# Three Helices on a Mixed-Charge Surface: A Minibinder for a Rho Factor N-Terminal Domain Protein

Our target is a Rho termination factor N-terminal domain-containing protein from *Marinilactibacillus psychrotolerans*. The site poses an awkward chemical problem. Greasy residues such as V7, F24, I27, I58 and L71 sit among acids such as E10, E69, E70, E78 and E81, with the bases K53, R60, K67 and K86 scattered between. A binder has to cover the greasy patches without leaving a charge unanswered or facing its own kind.

Target: MEDKQYVAVEYFRDMEDENTEYDFGTIYPREGVDVPEERIQSLLTGKNRRNKKMIMEIKRLDPKLSKEEELEALKVDELKELAEQKEVEYDSKTTKPQLIKALLEAKE

The binder is a 78-residue minibinder of three helices.

Starting design: SLLNRAKKTVEFIKNIPDDDELGIEQAKAMKRYILMKLKKLKRDHPDKKKIRKEIKKFNKKSSKLINEKMDKYNALHQ

Folding the sequences together gives this model.
């Protein structure tokens, strides 16, 4: 089943839904409201009056998914960025599996 | 401000009900956003080492809290 939900990452009023206010961290859209895909894409991409990304997609936690599978879904460049944040060492020869293994062992 | 949103993220995680899968995923999205903004700030900042330390501190604290909530959620839903 596909359930796509979003979280507000900026404060905004949704003029297309009765000026409903959304603050950082609030589920978008509010309960009981159907929002056109065009509006969703506008808020996701920043093609709106404020020129800012206003929402982010929430990925559902699958009980069978592990941290390993979450890391495998990332590109190598994204994994390297995360490694730098966690101070995990790597070089030009570090493979994606090796990088993922090192990130799993770093303990967030 | 970014600092305020980081504080809100930490408080949000602390208050997630133990059986709230959606709350955990909300927290993950909020954390990703804050880390993205801190990384952008680091790129333009004259003291990148200071910002890197802030990124590390926030990531460690938020990840620990999220992992604790994930563990409790999984224990309830075995």
């Amino acid at each position: 089943m596909e359930d796509k939900q979003y979280v507000a990452v900026e404060y905004f009023r949704d003029m297309e839904d009765e000026n409903t206010e959304y603050d950082f961290g609030t589920i978008y859209p509010r309960e009981g409201v159907d929002v056109p895909e065009e509006r969703i894409q506008s808020l996701l991409t920043g093609k709106n009056r404020r020129n800012k990304k206003m929402i982010m997609e929430i990925k559902r936690l699958d009980p069978k998914l592990s941290k390993e599978e979450e890391l495998e879904a990332l590109k190598v460049d994204e994994l390297k960025e995360l490694a730098e944040q966690k101070e995990v060492e790597y070089d030009s020869k570090t493979t994606k599996p090796q990088l993922i293994k090192a990130l799993l062992e770093a303990k967030e | 401000s970014l600092l305020n949103r980081a504080k809100k993220t930490v408080e949000f995680i602390k208050n997630i009900p133990d059986d709230d899968e959606l709350g955990i995923e909300q927290a993950k999205a909020m954390k990703r956003y804050i880390l993205m903004k801190l990384k952008k700030l680091k790129r333009d900042h004259p003291d990148k080492k200071k910002i890197r330390k802030e990124i590390k501190k926030f990531n460690k604290k938020s990840s620990k809290l999220i992992n604790e909530k994930m563990d409790k959620y999984n224990a309830l839903h075995q």

Every structure and every outcome here is computed, not measured, and any of the predicted effects on binding may be mistaken. Each design is compared with the working design, meaning the best one so far.

## 1. M70T

The first design carries the mutation M70T, on the binder's helix 3. The predicted effect is close to nil, so the working design stays as it is. Neither the binder's M70 nor its replacement T70 holds a steady contact with the target. A few contacts elsewhere disappear, including the binder's E25 against the target's R60. At a position that touches so little, trading a greasy side chain for a small polar one probably has little to act on.

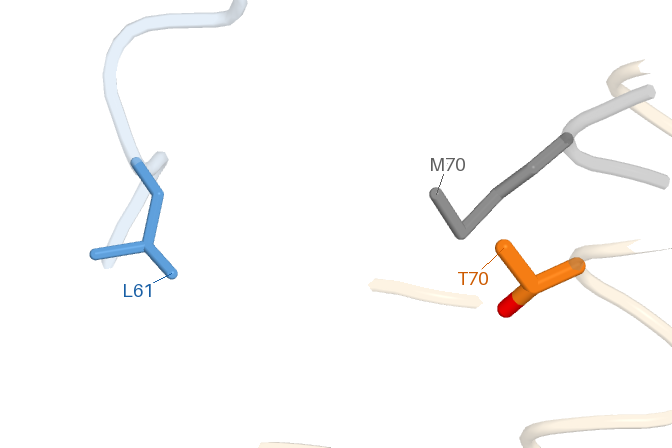
M70T on the binder, with the old side chain gray, the new one orange and the target's L61 blue. Throughout, dashed lines are the polar contacts of just the one model drawn; some don't hold up in repeat predictions, and the text doesn't count them.

## 2. L22S

Next comes L22S, on helix 2. This design is predicted to bind worse, and the mutation is dropped. In the working design, the binder's L22 rests against the target's Q5, I27 and I58. The model cannot place S22 reliably, so its new contacts are unknown. The likely reason for the drop is that serine is too small and polar to replace leucine's greasy cover over the two isoleucines.

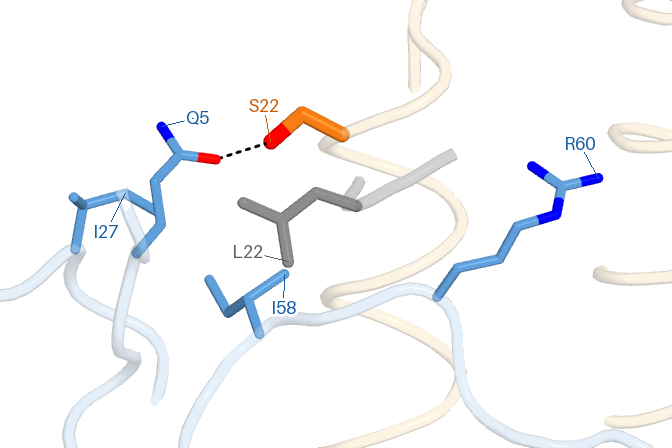
L22S on the binder, with the target's Q5, I27, I58 and R60.

## 3. E25Y

This design has E25Y, also on helix 2. The modelled interface improves, and E25Y joins the working design. The binder's E25 lies against the target's R60. Y25 keeps that contact and adds a hydrogen bond from its side chain to the backbone of the target's L61. Nearby, the binder's Q26 gains contacts with the target's V7 and I58, while L22 loses its contact with I27. Tyrosine plausibly helps by pairing a broad aromatic face with a polar group.

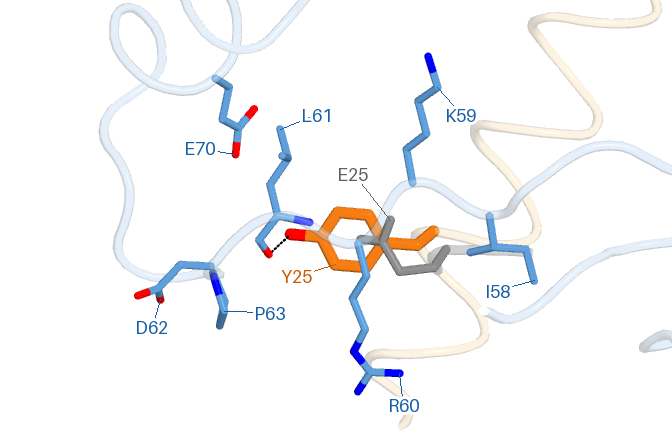
E25Y on the binder, with target residues I58 to P63 and E70.

## 4. Q26R + Q78R

Two mutations arrive together: Q26R on helix 2 and Q78R in the loop at the binder's end. The pair is expected to reduce affinity, so neither is kept. Before the change, the binder's Q26 lies against the target's V7, I27 and I58, and its side chain hydrogen-bonds to the backbone of G25. Q78 has no steady contact. Neither arginine is placed reliably. Losing Q26's snug mix of contacts may be the cause, but the two mutations were never separated.

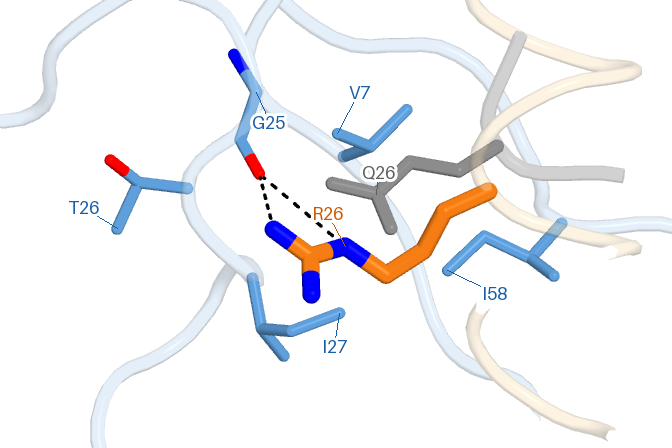
Q26R on the binder, with the target's V7, G25, T26, I27 and I58.

## 5. K39N

Here the mutation is K39N, on helix 2. By the model, this design is about as likely to bind as the working design, which is left unchanged. The binder's K39 has no steady contact at this stage, and N39 only grazes the target's Q85. Although the target's E81 is in the neighborhood, the lysine is not holding it, so removing the positive charge probably gives up little.

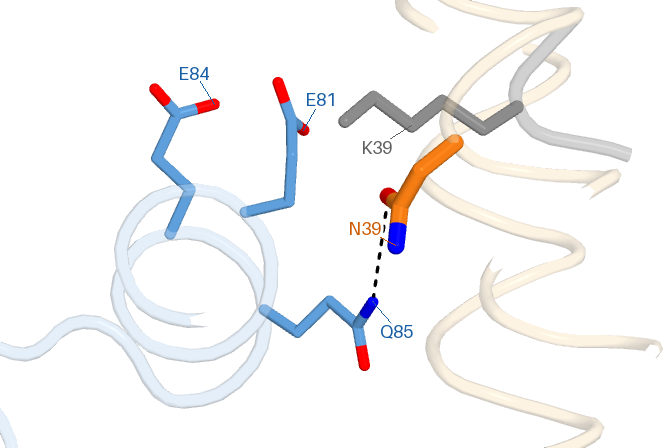
K39N on the binder, with the target's E81, E84 and Q85.

## 6. S63F

Now to helix 3, with S63F. Predicted affinity hardly moves, and the working design keeps its serine. The binder's S63 has no steady contact here, whereas F63 lies against the target's E70, L71 and L82. The binder also shifts in its pose, and its D71 ends up near the target's E108, acid facing acid. That repulsion may offset what the phenylalanine gains, though the contacts cannot settle it.

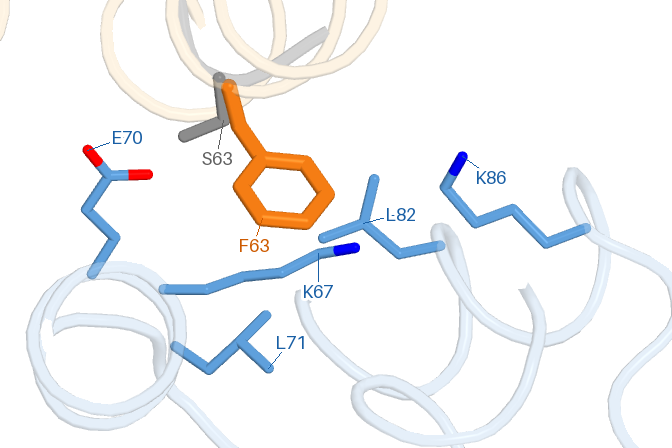
S63F, with the old binder laid onto the new pose and the target's K67, E70, L71, L82 and K86.

## 7. N67I

One helical turn further along helix 3 is N67I. This design is more likely to bind, by the model, and the mutation is carried forward. The binder's N67 only brushes the target's E108. I67 instead settles against E70 and L71, and the pose shifts with it. The binder's K28 now forms salt bridges with the target's E69 and E70, and Y25 reaches S66. A greasy side chain meeting L71 is a reasonable explanation, but the shift means the gain may not belong to that contact alone.

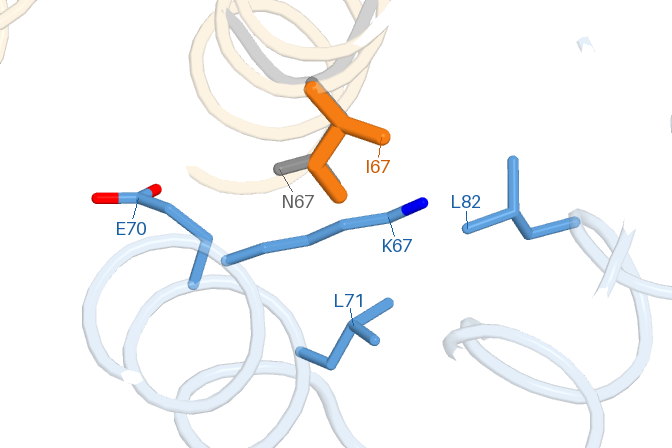
N67I, with the old binder laid onto the new pose and the target's K67, E70, L71 and L82.

## 8. D71K

D71K reverses a charge on helix 3. The predicted effect is negative, and the aspartate stays. In the working design, the binder's D71 forms salt bridges with the target's K67 and K86 and also touches E108. K71 has no steady contact at all. A lysine facing two lysines should be repelled where the aspartate was attracted, which fits the drop. Some contacts made by the binder's Y25, Q26 and M30 vanish as well.

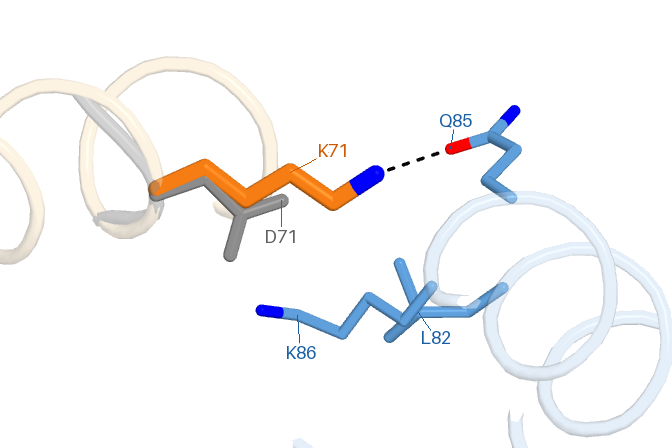
D71K, with the old binder laid onto the new pose and the target's L82, Q85 and K86.

## 9. R5L

On helix 1, this design has R5L. The modelled interface neither improves nor deteriorates to speak of, and the working design keeps R5. That arginine looks busy: its side chain hydrogen-bonds to the backbone of the target's V9, forms a salt bridge with E10 and lies against F24. L5 keeps only the F24 contact. Perhaps that shared greasy contact is enough, with the polar ones adding little.

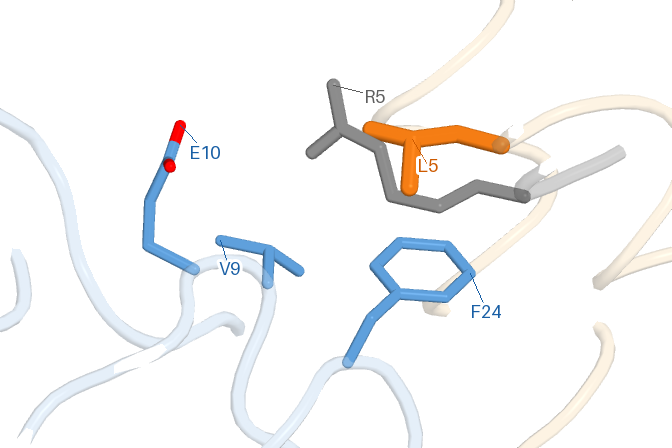
R5L on the binder, with the target's V9, E10 and F24.

## 10. M70H

We return to position 70 on helix 3, this time with M70H. Affinity is expected to rise by a large margin, and H70 enters the working design. Since the pose shifted, the binder's M70 has been touching the target's S66 and K67. H70 keeps both, adds P63 and forms a hydrogen bond with S66. The binder's K28 also gains hydrogen bonds to S66, to both its side chain and its backbone. Histidine probably suits this spot because its ring can cover P63 while still offering a polar group to S66.

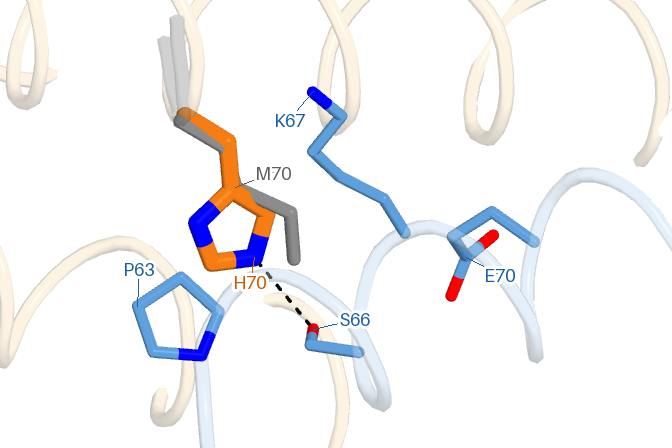
M70H on the binder, with the target's P63, S66, K67 and E70.

## 11. S63L + H70I

Two helix 3 mutations come together, S63L and H70I. This design is predicted to bind far worse, and both are dropped. The binder's S63 now hydrogen-bonds to the target's E70 and touches L74; L63 keeps the touching but not the hydrogen bond. I70 loses both P63 and S66, and lies against L65 and K67 instead. K28's hydrogen bond to the backbone of S66 goes too. Two greasy side chains replacing two polar ones probably strand the target's polar groups, but the blame cannot be divided.

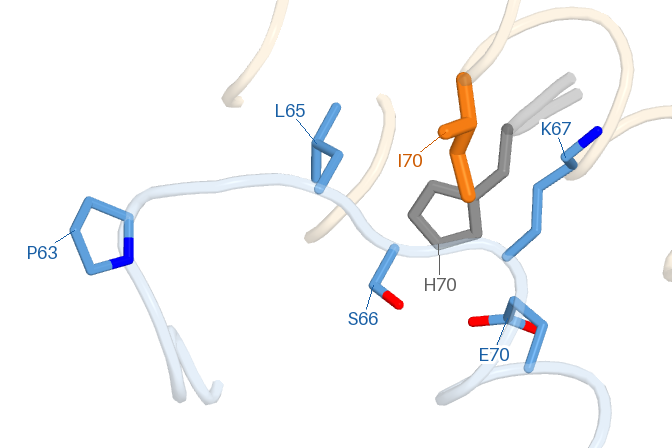
H70I on the binder, with the target's P63, L65, S66, K67 and E70.

## 12. K28Y

On helix 2, this design carries K28Y. The model expects a large loss of affinity, so the lysine stays. The binder's K28 has salt bridges with the target's E69 and E70 and hydrogen bonds to S66. Y28 keeps the one to the backbone of S66 and lies against S66 and E70, but it has no charge to offer. Losing the positive charge between two glutamates is the likeliest cause. New salt bridges from the binder's K60 and K64, to E78 and E81, do not make up for it.

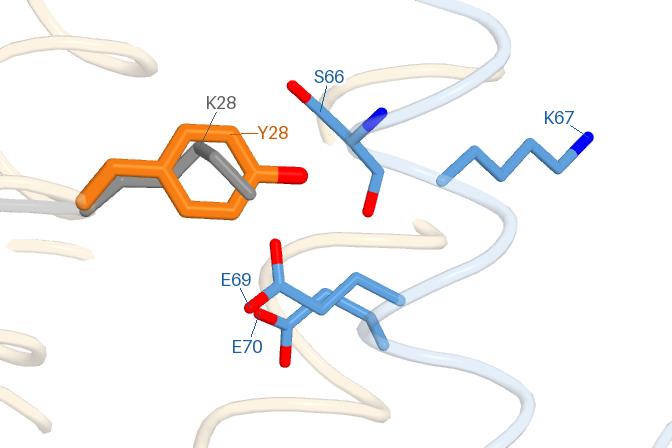
K28Y on the binder, with the target's S66, K67, E69 and E70.

## 13. R5E

Back on helix 1, R5E swaps a base for an acid. Even so, the predicted effect is roughly neutral, and the working design does not change. The binder's E5 sits near the target's E10, like charge beside like charge, and loses the hydrogen bond to V9's backbone. It still touches F24. The binder's K37 picks up a salt bridge with E10, which may soften the repulsion.

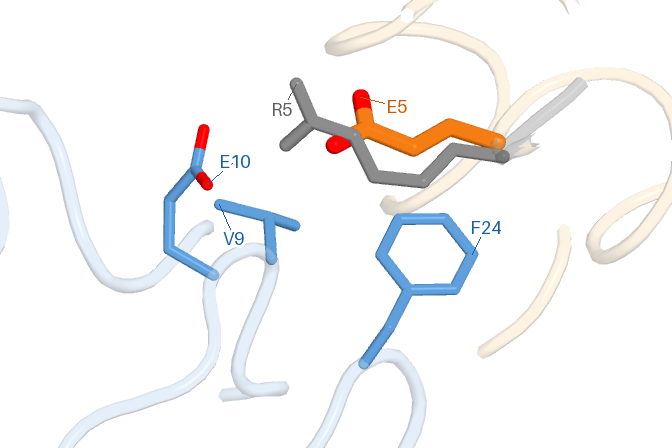
R5E on the binder, with the target's V9, E10 and F24.

## 14. S63E

S63E puts an acid at position 63 on helix 3. The modelled interface deteriorates badly, and the serine is kept. The binder's S63 hydrogen-bonds to the target's E70 and touches L74. E63 merely grazes P63, the pose shifts, and K28 loses its hydrogen bonds to S66. A glutamate beside the target's E70 is probably pushed away by the matching charge.

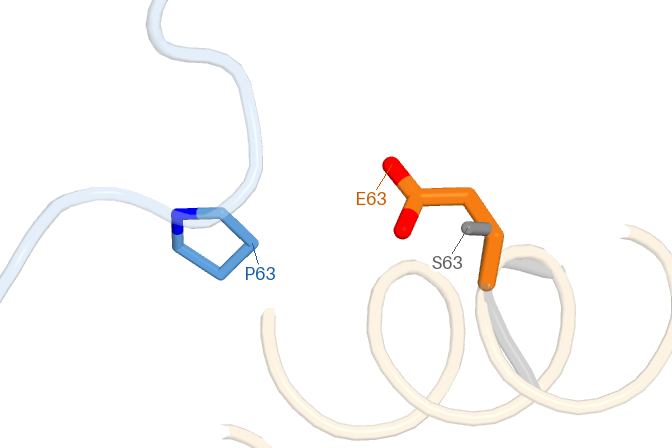
S63E, with the old binder laid onto the new pose and the target's P63.

## 15. S63D

The same position now takes a shorter acid, S63D. Again the design is far less likely to bind, by the model, and it is set aside. D63 has no steady contact with the target, and the pose shifts once more. The side-chain hydrogen bonds from the binder's Y25 to L61's backbone and from K28 to S66's backbone are both lost. Repulsion from the target's E70 would explain this as well, whatever the acid's length.

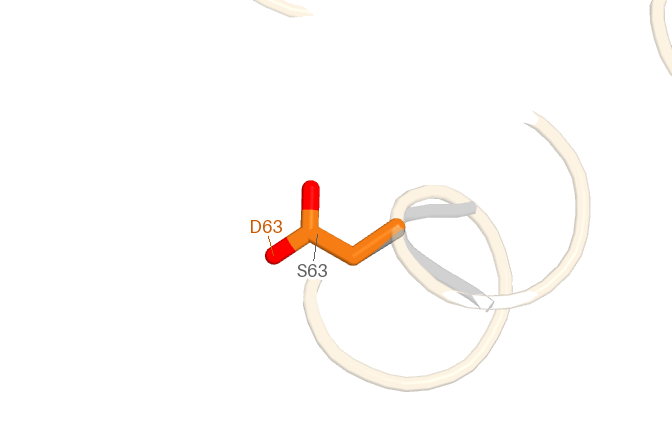
S63D, with the old binder laid onto the new pose and no target residue close enough to be drawn.

## 16. R5I

R5I brings a branched greasy side chain to helix 1. Predicted affinity stays about level, and R5 remains in the working design. As with the other replacements here, the binder's I5 gives up the polar contacts with the target's V9 and E10 but still touches F24. Contact with F24 may be all this position needs to supply.

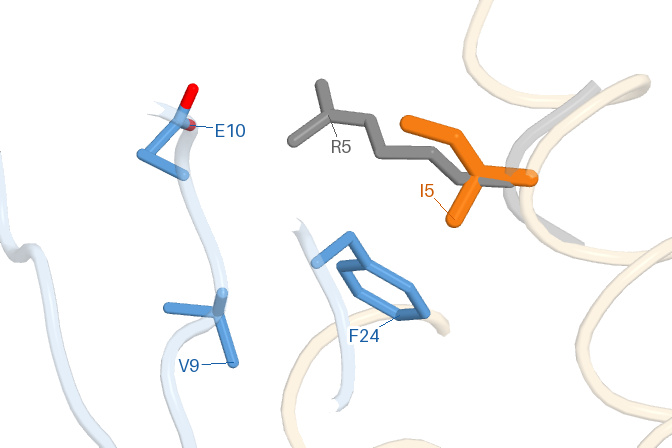
R5I on the binder, with the target's V9, E10 and F24.

## 17. H70R

Position 70 on helix 3 now receives H70R. The design is predicted to bind worse, and the histidine stays. The binder's R70 still touches the target's P63 and K67, but its contact and hydrogen bond with S66 are gone, as is one of K28's hydrogen bonds to S66. Arginine's positive charge beside the target's K67 is a plausible handicap.

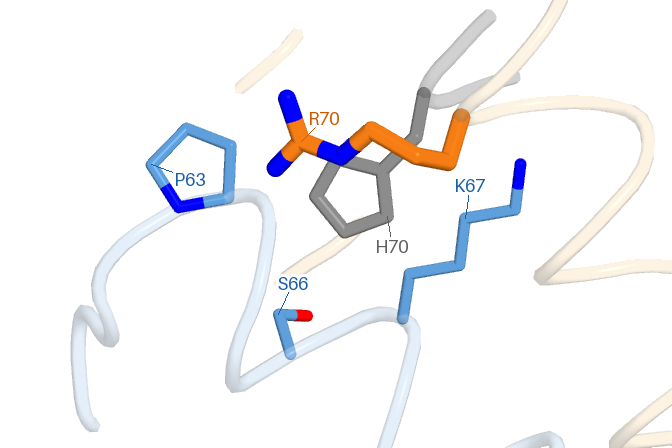
H70R on the binder, with the target's P63, S66 and K67.

## 18. Y33F

Y33F, on helix 2, removes a single hydroxyl. It is expected to neither enhance nor reduce affinity noticeably, and the working design keeps its tyrosine. The binder's Y33 touches the target's V9, E10 and M56 and hydrogen-bonds to E10. F33 holds on to V9 and M56 but lets E10 go. The aromatic ring probably does most of the work here.

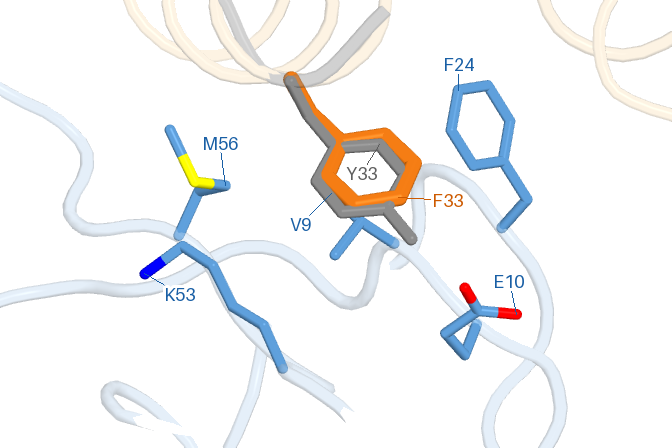
Y33F on the binder, with the target's V9, E10, F24, K53 and M56.

## 19. N59I + K60S

Two neighbors on helix 3 change together, N59I and K60S. The pair is predicted to bind better, and both mutations are adopted. The binder's N59 gives up its side-chain hydrogen bond to the backbone of the target's A73, and I59 barely meets that residue. K60 trades a salt bridge with E81 for S60's hydrogen bond to E78. Meanwhile the binder's K64 gains contacts with L74 and E78. Less crowding around E78 may let K64 settle there, but the two mutations were not tested apart.

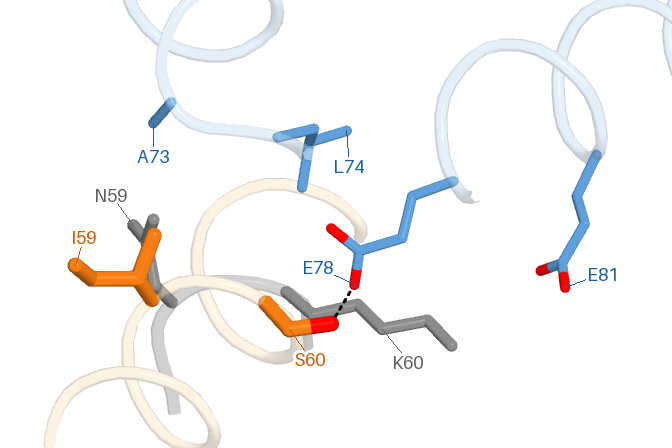
N59I and K60S on the binder, with the target's A73, L74, E78 and E81.

## The design that comes out ahead

The best design overall is this last one, carrying E25Y, N59I, K60S, N67I and M70H. It is predicted to bind far better than the starting design, and the model is confident of its interface.

Final design: SLLNRAKKTVEFIKNIPDDDELGIYQAKAMKRYILMKLKKLKRDHPDKKKIRKEIKKFISKSSKLIIEKHDKYNALHQ

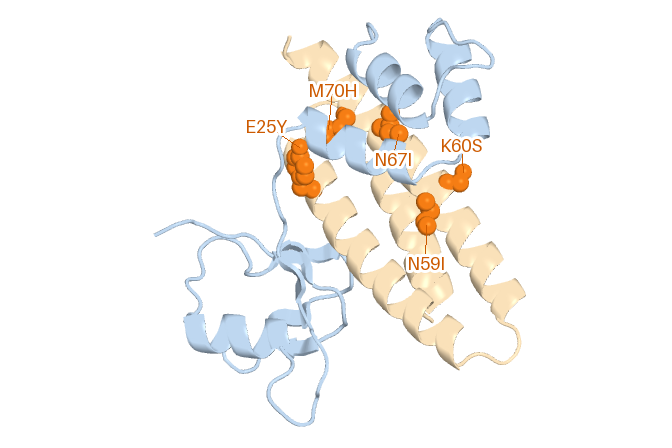
The whole final complex, target pale blue and binder pale orange, with the side chains that differ from the start as orange spheres.

## What this target asks of a binder

The predictions favor a binder whose helices 2 and 3 close around the target's S66 and E70. On helix 2, position 28 wants a positive charge for E69 and E70; tyrosine is no substitute. Position 25 favors tyrosine, beside R60 and L61. Position 22 wants a greasy side chain over I27 and I58. Glutamine looks sound at position 26, though its arginine replacement was only tested alongside another mutation.

On helix 3, position 70 favors histidine, which meets P63, S66 and K67 together; arginine does worse, and isoleucine fared badly in a pair. Position 67 favors a greasy residue near L71. Position 71 wants a negative charge for K67 and K86. Position 63 is best left as a small, uncharged serine: both acids are predicted to be very costly beside E70, leucine failed only in company, and phenylalanine was neutral in an earlier pose. Isoleucine at 59 and serine at 60 are favored as a pair, with no way to say which matters.

Other places are forgiving. Position 5 accepts arginine, leucine, isoleucine or glutamate, all of which touch F24, and position 33 accepts phenylalanine for tyrosine. Polar contacts with E10 therefore seem to count for little, while those around S66 and E70 seem to count for much. Above all, avoid placing acids against E70 or a base against K67 and K86.